Design review of a minibinder against a KOW domain-containing protein

The target was a KOW domain-containing protein from Syntrophotalea carbinolica.

Target sequence: MISPTKEDHDKFYSGKADDRIQFVINDGVRIIRGPNAGKVGAVISLQAVNPETTYLVELGDGSGDIDVPQSNLELIAPPE

Starting binder sequence: MSFREIVQEITDILEKVLEEFVLSEESEEELYELLLKYFKEMVKRNGINQPSSTLEKIVKLIVKIYVTFYRQNQ

A model of the two together, with the target as the first chain:
């Protein structure tokens, strides 16, 4: 696991997604794999960038915040 | 302003402060409180419906991340 650089965080907080960082601040997502599959939430932090980009997701049901790898997420709606 | 635009403004303000000042831990907490107050005001003014706990988490994460980078580059 490799920590994000300042440039990675800048992209995340300014909403500039790219091939490596596909989700950005407050993106609405659904979890599609793992123990939380089917749950929805919002992306609130970039946690790691290698070997796979990982995010902190605030779950919409209020049950807490979890780390989710990028491959386990799909975008459902950008924030308003 | 959209939520994302407000977040970008928060990060812009934070970086301007960090470029000009080296913060103590006490001043970092004061900056967090000021940024959070501003964030809540801007979210309210723009009619955005977000829980206070979400706003607190976001500002706390942003402050911690950017202060850490600026201290390492001193």
């Amino acid at each position: 696991m490799i920590s994000p650089t300042k440039e990675d965080h800048d992209k995340f907080y300014s909403g500039k997604a790219d091939d490596r960082i596909q989700f950005v601040i407050n993106d609405g997502v659904r979890i599609i794999r793992g123990p939380n599959a089917g749950k929805v939430g919002a992306v609130i932090s970039l946690q790691a960038v290698n070997p796979e980009t990982t995010y902190l997701v605030e779950l919409g049901d209020g049950s807490g915040d979890i780390d989710v790898p990028q491959s386990n997420l799909e975008l459902i709606a950008p924030p308003e | 302003m959209s939520f994302r635009e407000i977040v970008q403004e928060i990060t812009d303000i934070l970086e301007k402060v960090l470029e000009e000042f080296v913060l103590s831990e006490e001043s970092e907490e004061e900056l967090y409180e000021l940024l959070l107050k501003y964030f809540k005001e801007m979210v309210k003014r723009n009619g955005i419906n977000q829980p206070s706990s979400t706003l607190e988490k976001i500002v706390k994460l942003i402050v911690k991340i950017y202060v850490t980078f600026y201290r390492q580059n001193q």

All structures were computer models, and every effect on binding was predicted from them rather than measured.

The first variant made two replacements, V7A and Y70E, in the starting binder, which served as the initial template. Val7 in helix 1 had rested against target Tyr13 and Ile25, and Tyr70 in helix 3 against target Lys6. Predicted binding was weaker. Ala7 only grazed the valine's partners, and Glu70 found no lasting contact despite its complementary charge to lysine. Lost packing was the likely cost, at either position or both.

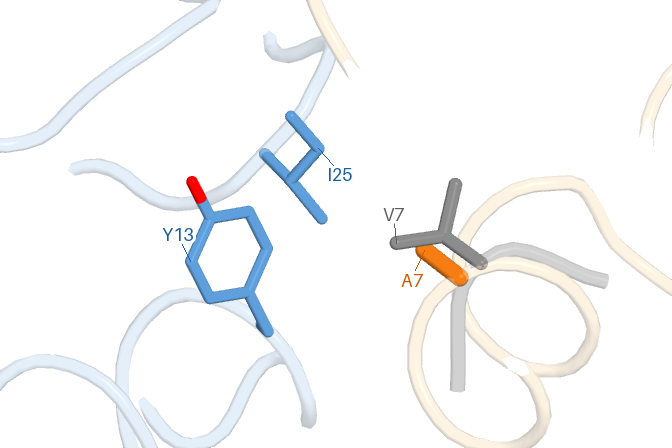
V7A beside target Tyr13 and Ile25, with the old side chain in gray, the new one in orange and target residues in blue. Here and below, any dashes link polar atoms that lie close in one sampled model; the discussion ignores those that don't recur across predictions.

R4Y replaced a helix 1 arginine that formed a salt bridge with target Asp27 and a hydrogen bond to the backbone of target Ile25. The variant ranked lower. The tyrosine lay against target Ser14, Gly15 and Ile25, while binder Val7 lost touch with that isoleucine. In this template, the new packing apparently did not repay the lost interactions.

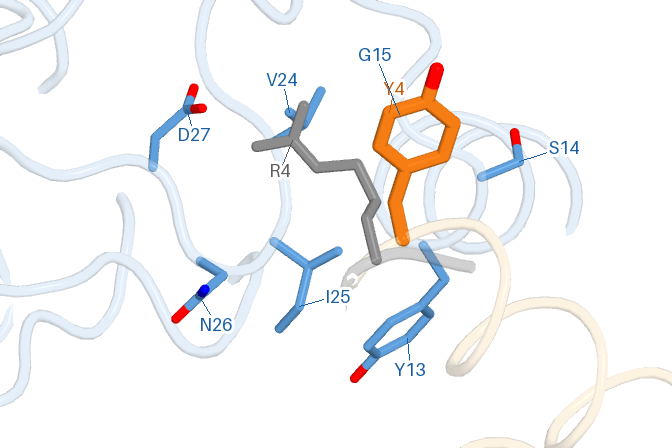
R4Y with target Ser14, Gly15, Ile25 and Asp27.

In helix 3, L61H exchanged a leucine that leaned on target Ile44 for histidine. The replacement was predicted to be beneficial and entered the template. His61 met target Ser45 and Leu56 instead. A compact ring with polar nitrogens may suit this mixed patch, where a hydroxyl lies near a hydrophobic side chain.

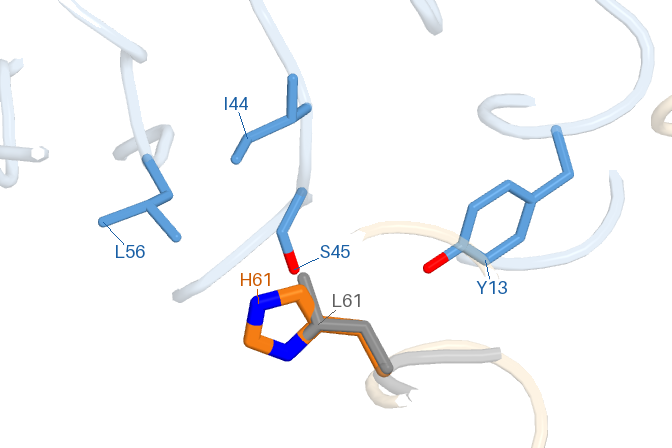
L61H with target Ile44, Ser45 and Leu56.

E15K and Y66A were tried together. Glu15 in helix 1 had formed a salt bridge with target Lys6 while lying near the like-charged target Asp10. Tyr66 in helix 3 had packed against target Lys6 and Tyr13 and hydrogen-bonded to target Asp10. Predicted affinity was far lower. Lys15 paired with target Asp10, but Ala66 made no stable contact, and binder Thr11 came away from target Tyr13. Removing a ring that supplied both packing and a hydrogen bond was the more plausible cause, though it was not tested alone.

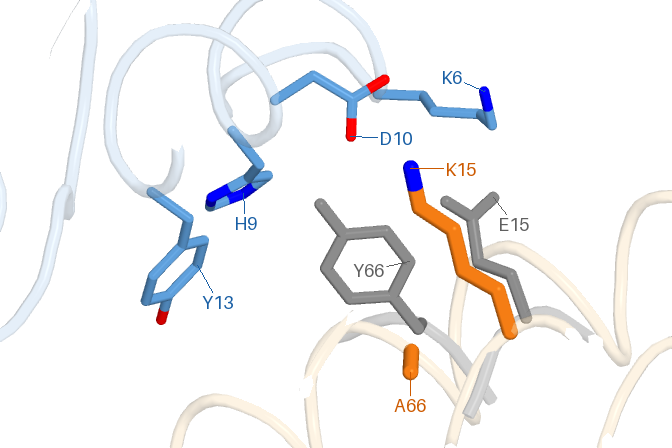
Y66A and E15K with target Lys6, His9, Asp10 and Tyr13.

Another variant combined E15Q, which removed the charge near target Lys6 and Asp10, with F69L, at a helix 3 phenylalanine that touched target Thr5, Lys6 and His9. It ranked higher and became the template. Gln15 hydrogen-bonded to target Lys6, and Leu69 packed on that lysine alone. Binder Tyr66 left the lysine and gained a hydrogen bond to the backbone of target Asp10. Relief of charge repulsion may have helped, as may the smaller residue at position 69, but their shares could not be separated.

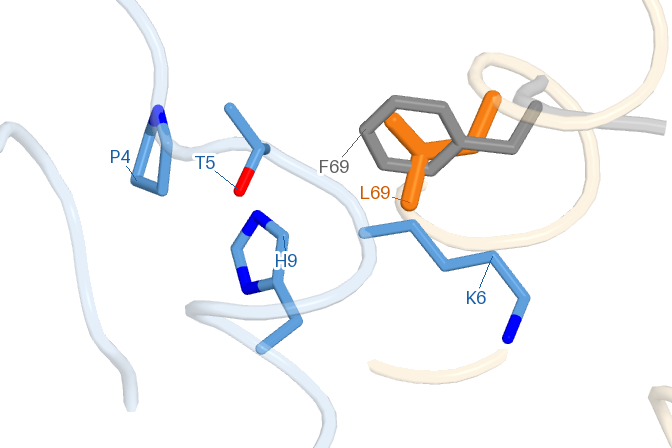
F69L with target Thr5, Lys6 and His9.

R4Y then returned alongside T11I, both in helix 1. Arg4 still engaged target Asp27 and the backbone of target Ile25, and Thr11 lay against target Tyr13. The pair was predicted to be advantageous, and both replacements were carried forward. Tyr4 spread across target Ser14, Gly15, Val24, Ile25 and Pro79, Ile11 stayed on target Tyr13, and binder Phe3 reached target Ile25. Binder Val7 lost that isoleucine, and target Lys6 lost its hydrogen bond with binder Gln15 and its packing with binder Tyr70. Since R4Y alone had ranked lower, its value probably depended on context. The more hydrophobic Ile11 may have helped seat the helix, although the template had also changed in between.

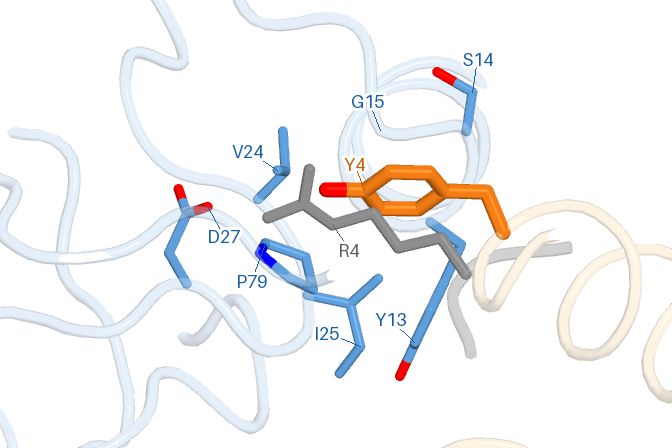
R4Y with target Ser14, Gly15, Val24, Ile25, Asp27 and Pro79.

F3H and I11K altered two helix 1 residues, Phe3 against target Ile25 and Asn26, and Ile11 against target Tyr13. Together they were predicted to be severely damaging. His3 shifted to target Pro78, and Lys11 to target Ser14, close to the positive charge of target Lys16. Binder Tyr4 also lost its contact with that serine. The loss of hydrophobic packing, perhaps compounded by repulsion between the lysines, was a likely explanation.

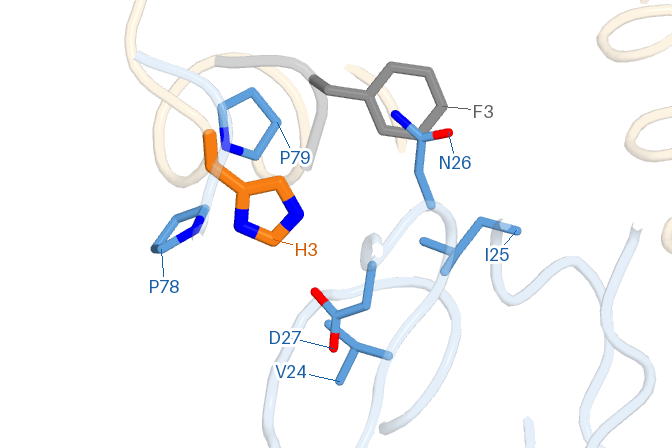
F3H with target Ile25, Asn26 and Pro78, showing the old binder superimposed on the new pose.

S53E placed a glutamate in helix 3 where serine had only brushed target Glu58. The replacement was predicted to be neutral, and the template stayed as it was. Glu53 brought a negative charge near the target glutamate without evident penalty, possibly because a side chain at the rim can remain surrounded by water.

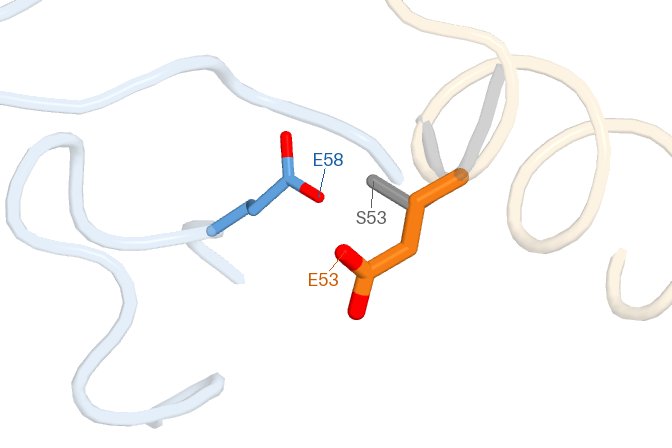
S53E beside target Glu58.

The same S53E replacement near target Glu58 was next paired with N49I, at a loop asparagine with no lasting target contact. The ranking was essentially unchanged, and neither was kept. Ile49 found no partner and Glu53 only skimmed the target glutamate, suggesting that both positions contributed little.

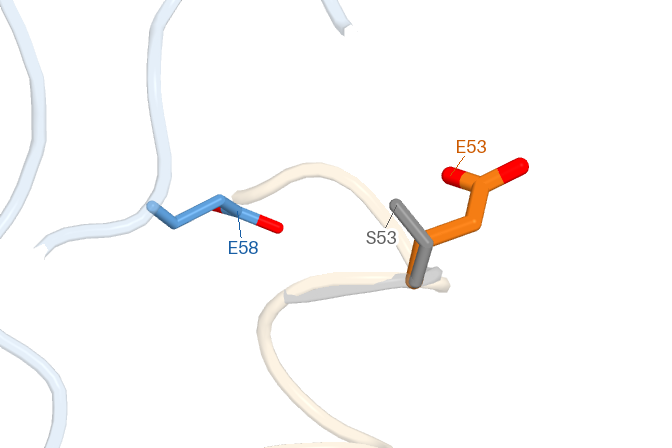
S53E and target Glu58 in the paired variant.

F3N and T54S shortened two side chains. Phe3 had covered target Ile25 and Asn26, while Thr54 in helix 3 both packed against target Glu58 and hydrogen-bonded to it. Predicted binding was much weaker. Asn3 scarcely reached target Asn26, and Ser54 kept the hydrogen bond but lost the packing. Both replacements removed nonpolar surface, so either could have contributed, though the result echoed the earlier variant that lacked Phe3.

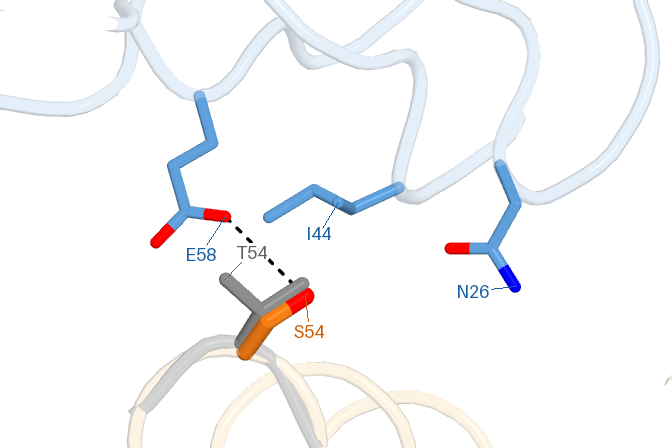
T54S with target Asn26, Ile44 and Glu58.

In helix 2, K40L and M42Q changed residues that had no regular contact with the target. They were predicted to be tolerated, with no gain, and were not adopted. Neither new residue engaged the target, which probably explained the flat result. Binder Leu69 picked up target His9 to no apparent effect.

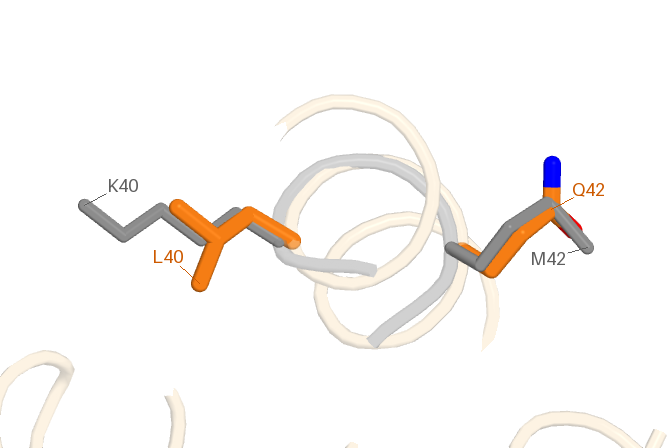
K40L and M42Q, with no target residue near enough to be drawn.

F3W put a larger ring in place of the phenylalanine on target Ile25 and Asn26. It was predicted to be deleterious. Trp3 retained target Asn26 and reached target Pro79, but gave up target Ile25. Every replacement tried at position 3 lost that isoleucine, and this single change suggested that the fit of phenylalanine mattered more than aromatic bulk.

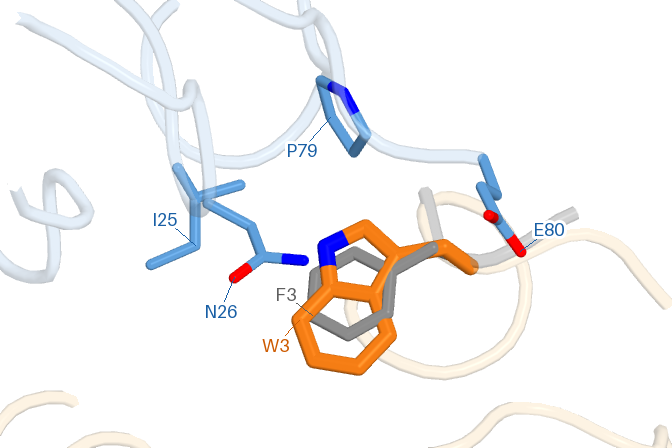
F3W with target Ile25, Asn26, Pro79 and Glu80.

Q50K and I58R introduced positive charges at a loop glutamine that hydrogen-bonded to target Asn26 and a helix 3 isoleucine that sat on target Ile25 and Ile44. The variant ranked far lower. Lys50 made only glancing contact with target Asn26 and Glu80. Arg58 stayed on both target isoleucines, and added a hydrogen bond to target Asn26 and a salt bridge with target Glu58. However, binder Thr54 lost its hold on that glutamate, and binder Lys57 stopped packing against target Asp65. The arginine may have displaced useful neighbors while bringing charge onto a hydrophobic patch, although Q50K could have shared the cost.

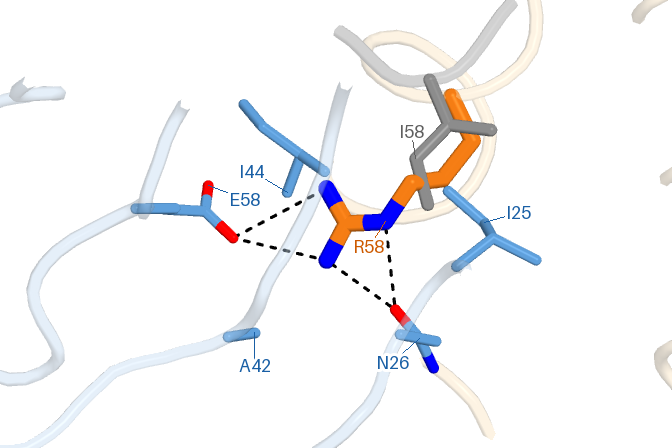
I58R with target Ile25, Asn26, Ile44 and Glu58.

Q50K was also tried with I11V, changing the glutamine bonded to target Asn26 and trimming the isoleucine on target Tyr13. Predicted affinity was lower. Both new residues preserved those interactions, but binder Phe3 lost target Ile25 and binder Tyr4 lost target Ser14. Contacts gained at target Lys6 and His9 evidently did not compensate. The shorter valine may have let helix 1 settle differently, though its effect was not isolated.

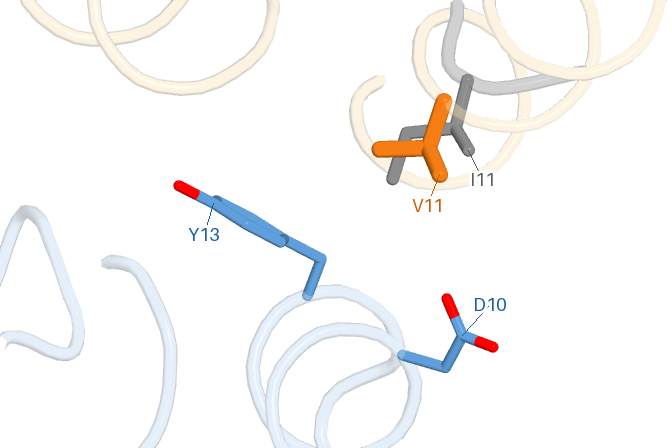
I11V with target Asp10 and Tyr13.

N49I and N73A replaced asparagines in a loop and at the end of helix 3, neither in steady contact with the target. Predicted binding was about the same, so the template was retained. The new side chains were equally uninvolved, as expected for positions outside the interface.

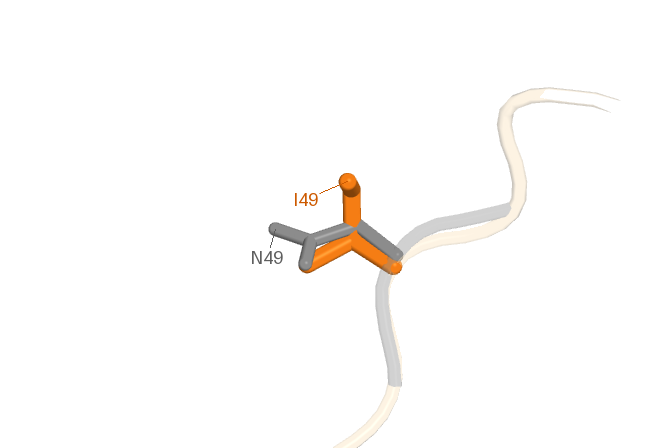
N49I, with no target residue within drawing range.

K44E in helix 2 and Q72E in helix 3 made the binder more negative at sites that lacked a stable target partner. This variant ranked level with the template and was set aside. Neither glutamate found a partner, so charge at these sites seemed to matter little.

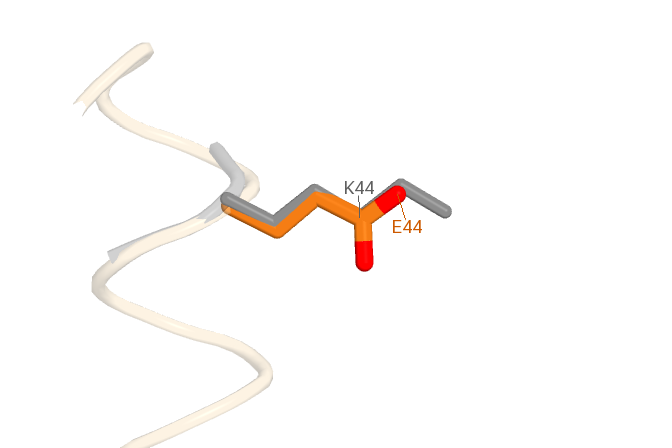
K44E, with no target residue close enough to show.

I11V, at the contact with target Tyr13, was then combined with K57V. Lys57 in helix 3 had lain along target Ile44 and Asp65 and formed salt bridges with target Glu58 and Asp65. The combination was predicted to be strongly deleterious. Val57 kept only target Ile44. Val11 stayed on target Tyr13, and binder Phe3 and Tyr4 lost the same contacts as in the other I11V variant. The larger drop here pointed to the missing salt bridges, since lysine offers both a hydrocarbon stem for packing and a charged tip for the acids.

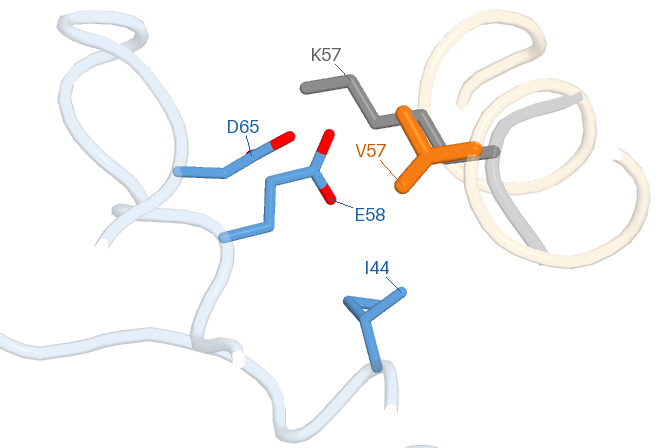
K57V with target Ile44, Glu58 and Asp65.

E20K reversed a helix 1 charge that had no lasting target contact, while Q50M replaced the glutamine hydrogen-bonded to target Asn26. The pair was predicted to be neutral and was not carried forward. Lys20 remained unengaged, Met50 packed against target Asn26, and binder Gln8 gained a hydrogen bond to the backbone of target Tyr13. The hydrogen bond at position 50 therefore appeared replaceable.

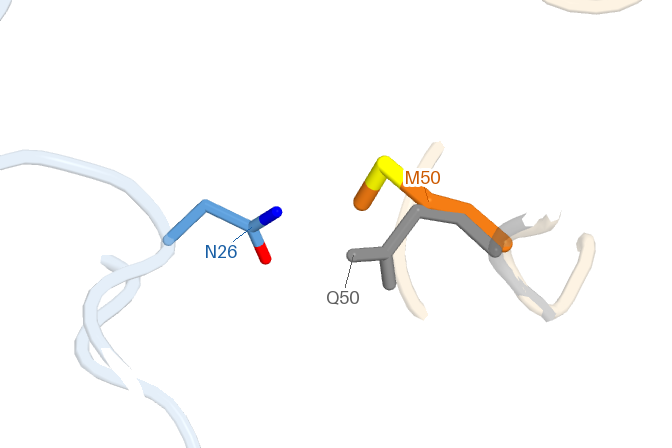
Q50M beside target Asn26.

V7M and H61F lengthened the valine on target Tyr13 and exchanged the histidine on target Ser45 and Leu56 for a nonpolar ring. Predicted affinity was much lower. Met7 still touched target Tyr13, while Phe61 kept target Leu56 and traded target Ser45 for Ile44, the partner of the original leucine. These modest contact changes did not explain so large a drop. Crowding by methionine and loss of the histidine's polarity were both possible.

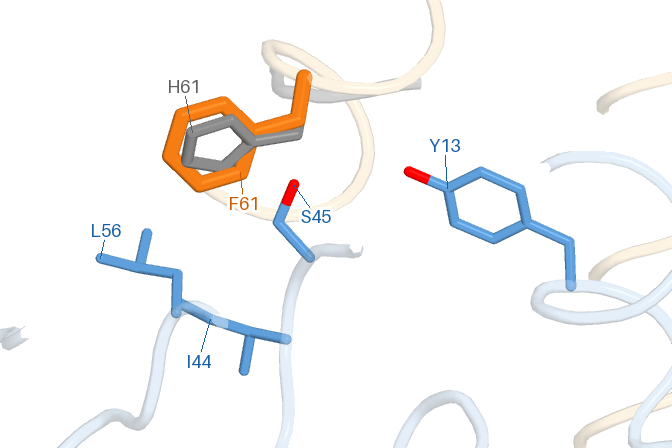
H61F with target Tyr13, Ile44, Ser45 and Leu56.

The best design overall was the template carrying R4Y, T11I, E15Q, L61H and F69L. It ranked far higher than the starting binder, and its interface was modelled with confidence.

Final binder sequence: MSFYEIVQEIIDILQKVLEEFVLSEESEEELYELLLKYFKEMVKRNGINQPSSTLEKIVKHIVKIYVTLYRQNQ

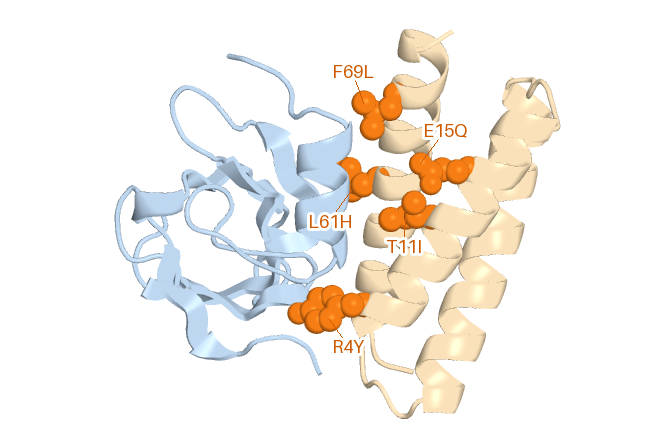
The whole final complex, with the target in pale blue, the binder in pale orange and the side chains that differ from the start as orange spheres.

The predictions favored a binder whose helices 1 and 3 covered target Tyr13, Ile25 and Ile44 with well-fitted hydrophobic side chains. Binder Val7, Ile11, Ile62 and Tyr66 gathered around the target tyrosine, binder Phe3 lay on target Ile25 and Asn26, and binder Ile58 spanned both isoleucines. Binder Ile65 and Leu69 extended the packing to target His9 and Lys6. Tyrosine at binder position 4 added a broad contact, but was favored only when it arrived with Ile11 in a later template.

Around this core, the favored design had Lys57 bridging target Glu58 and Asp65, Thr54 on target Glu58, Tyr66 hydrogen-bonded to target Asp10, a polar ring at position 61 and an uncharged residue at position 15. His61 was the only gain shown by a single replacement, and the changes tried away from the interface made little difference. The predictions argued against replacing Phe3 and, on the evidence of paired replacements, against resizing Val7, putting positive charge at binder positions 11 or 58, or shortening binder Ile11, Lys57 or Tyr66.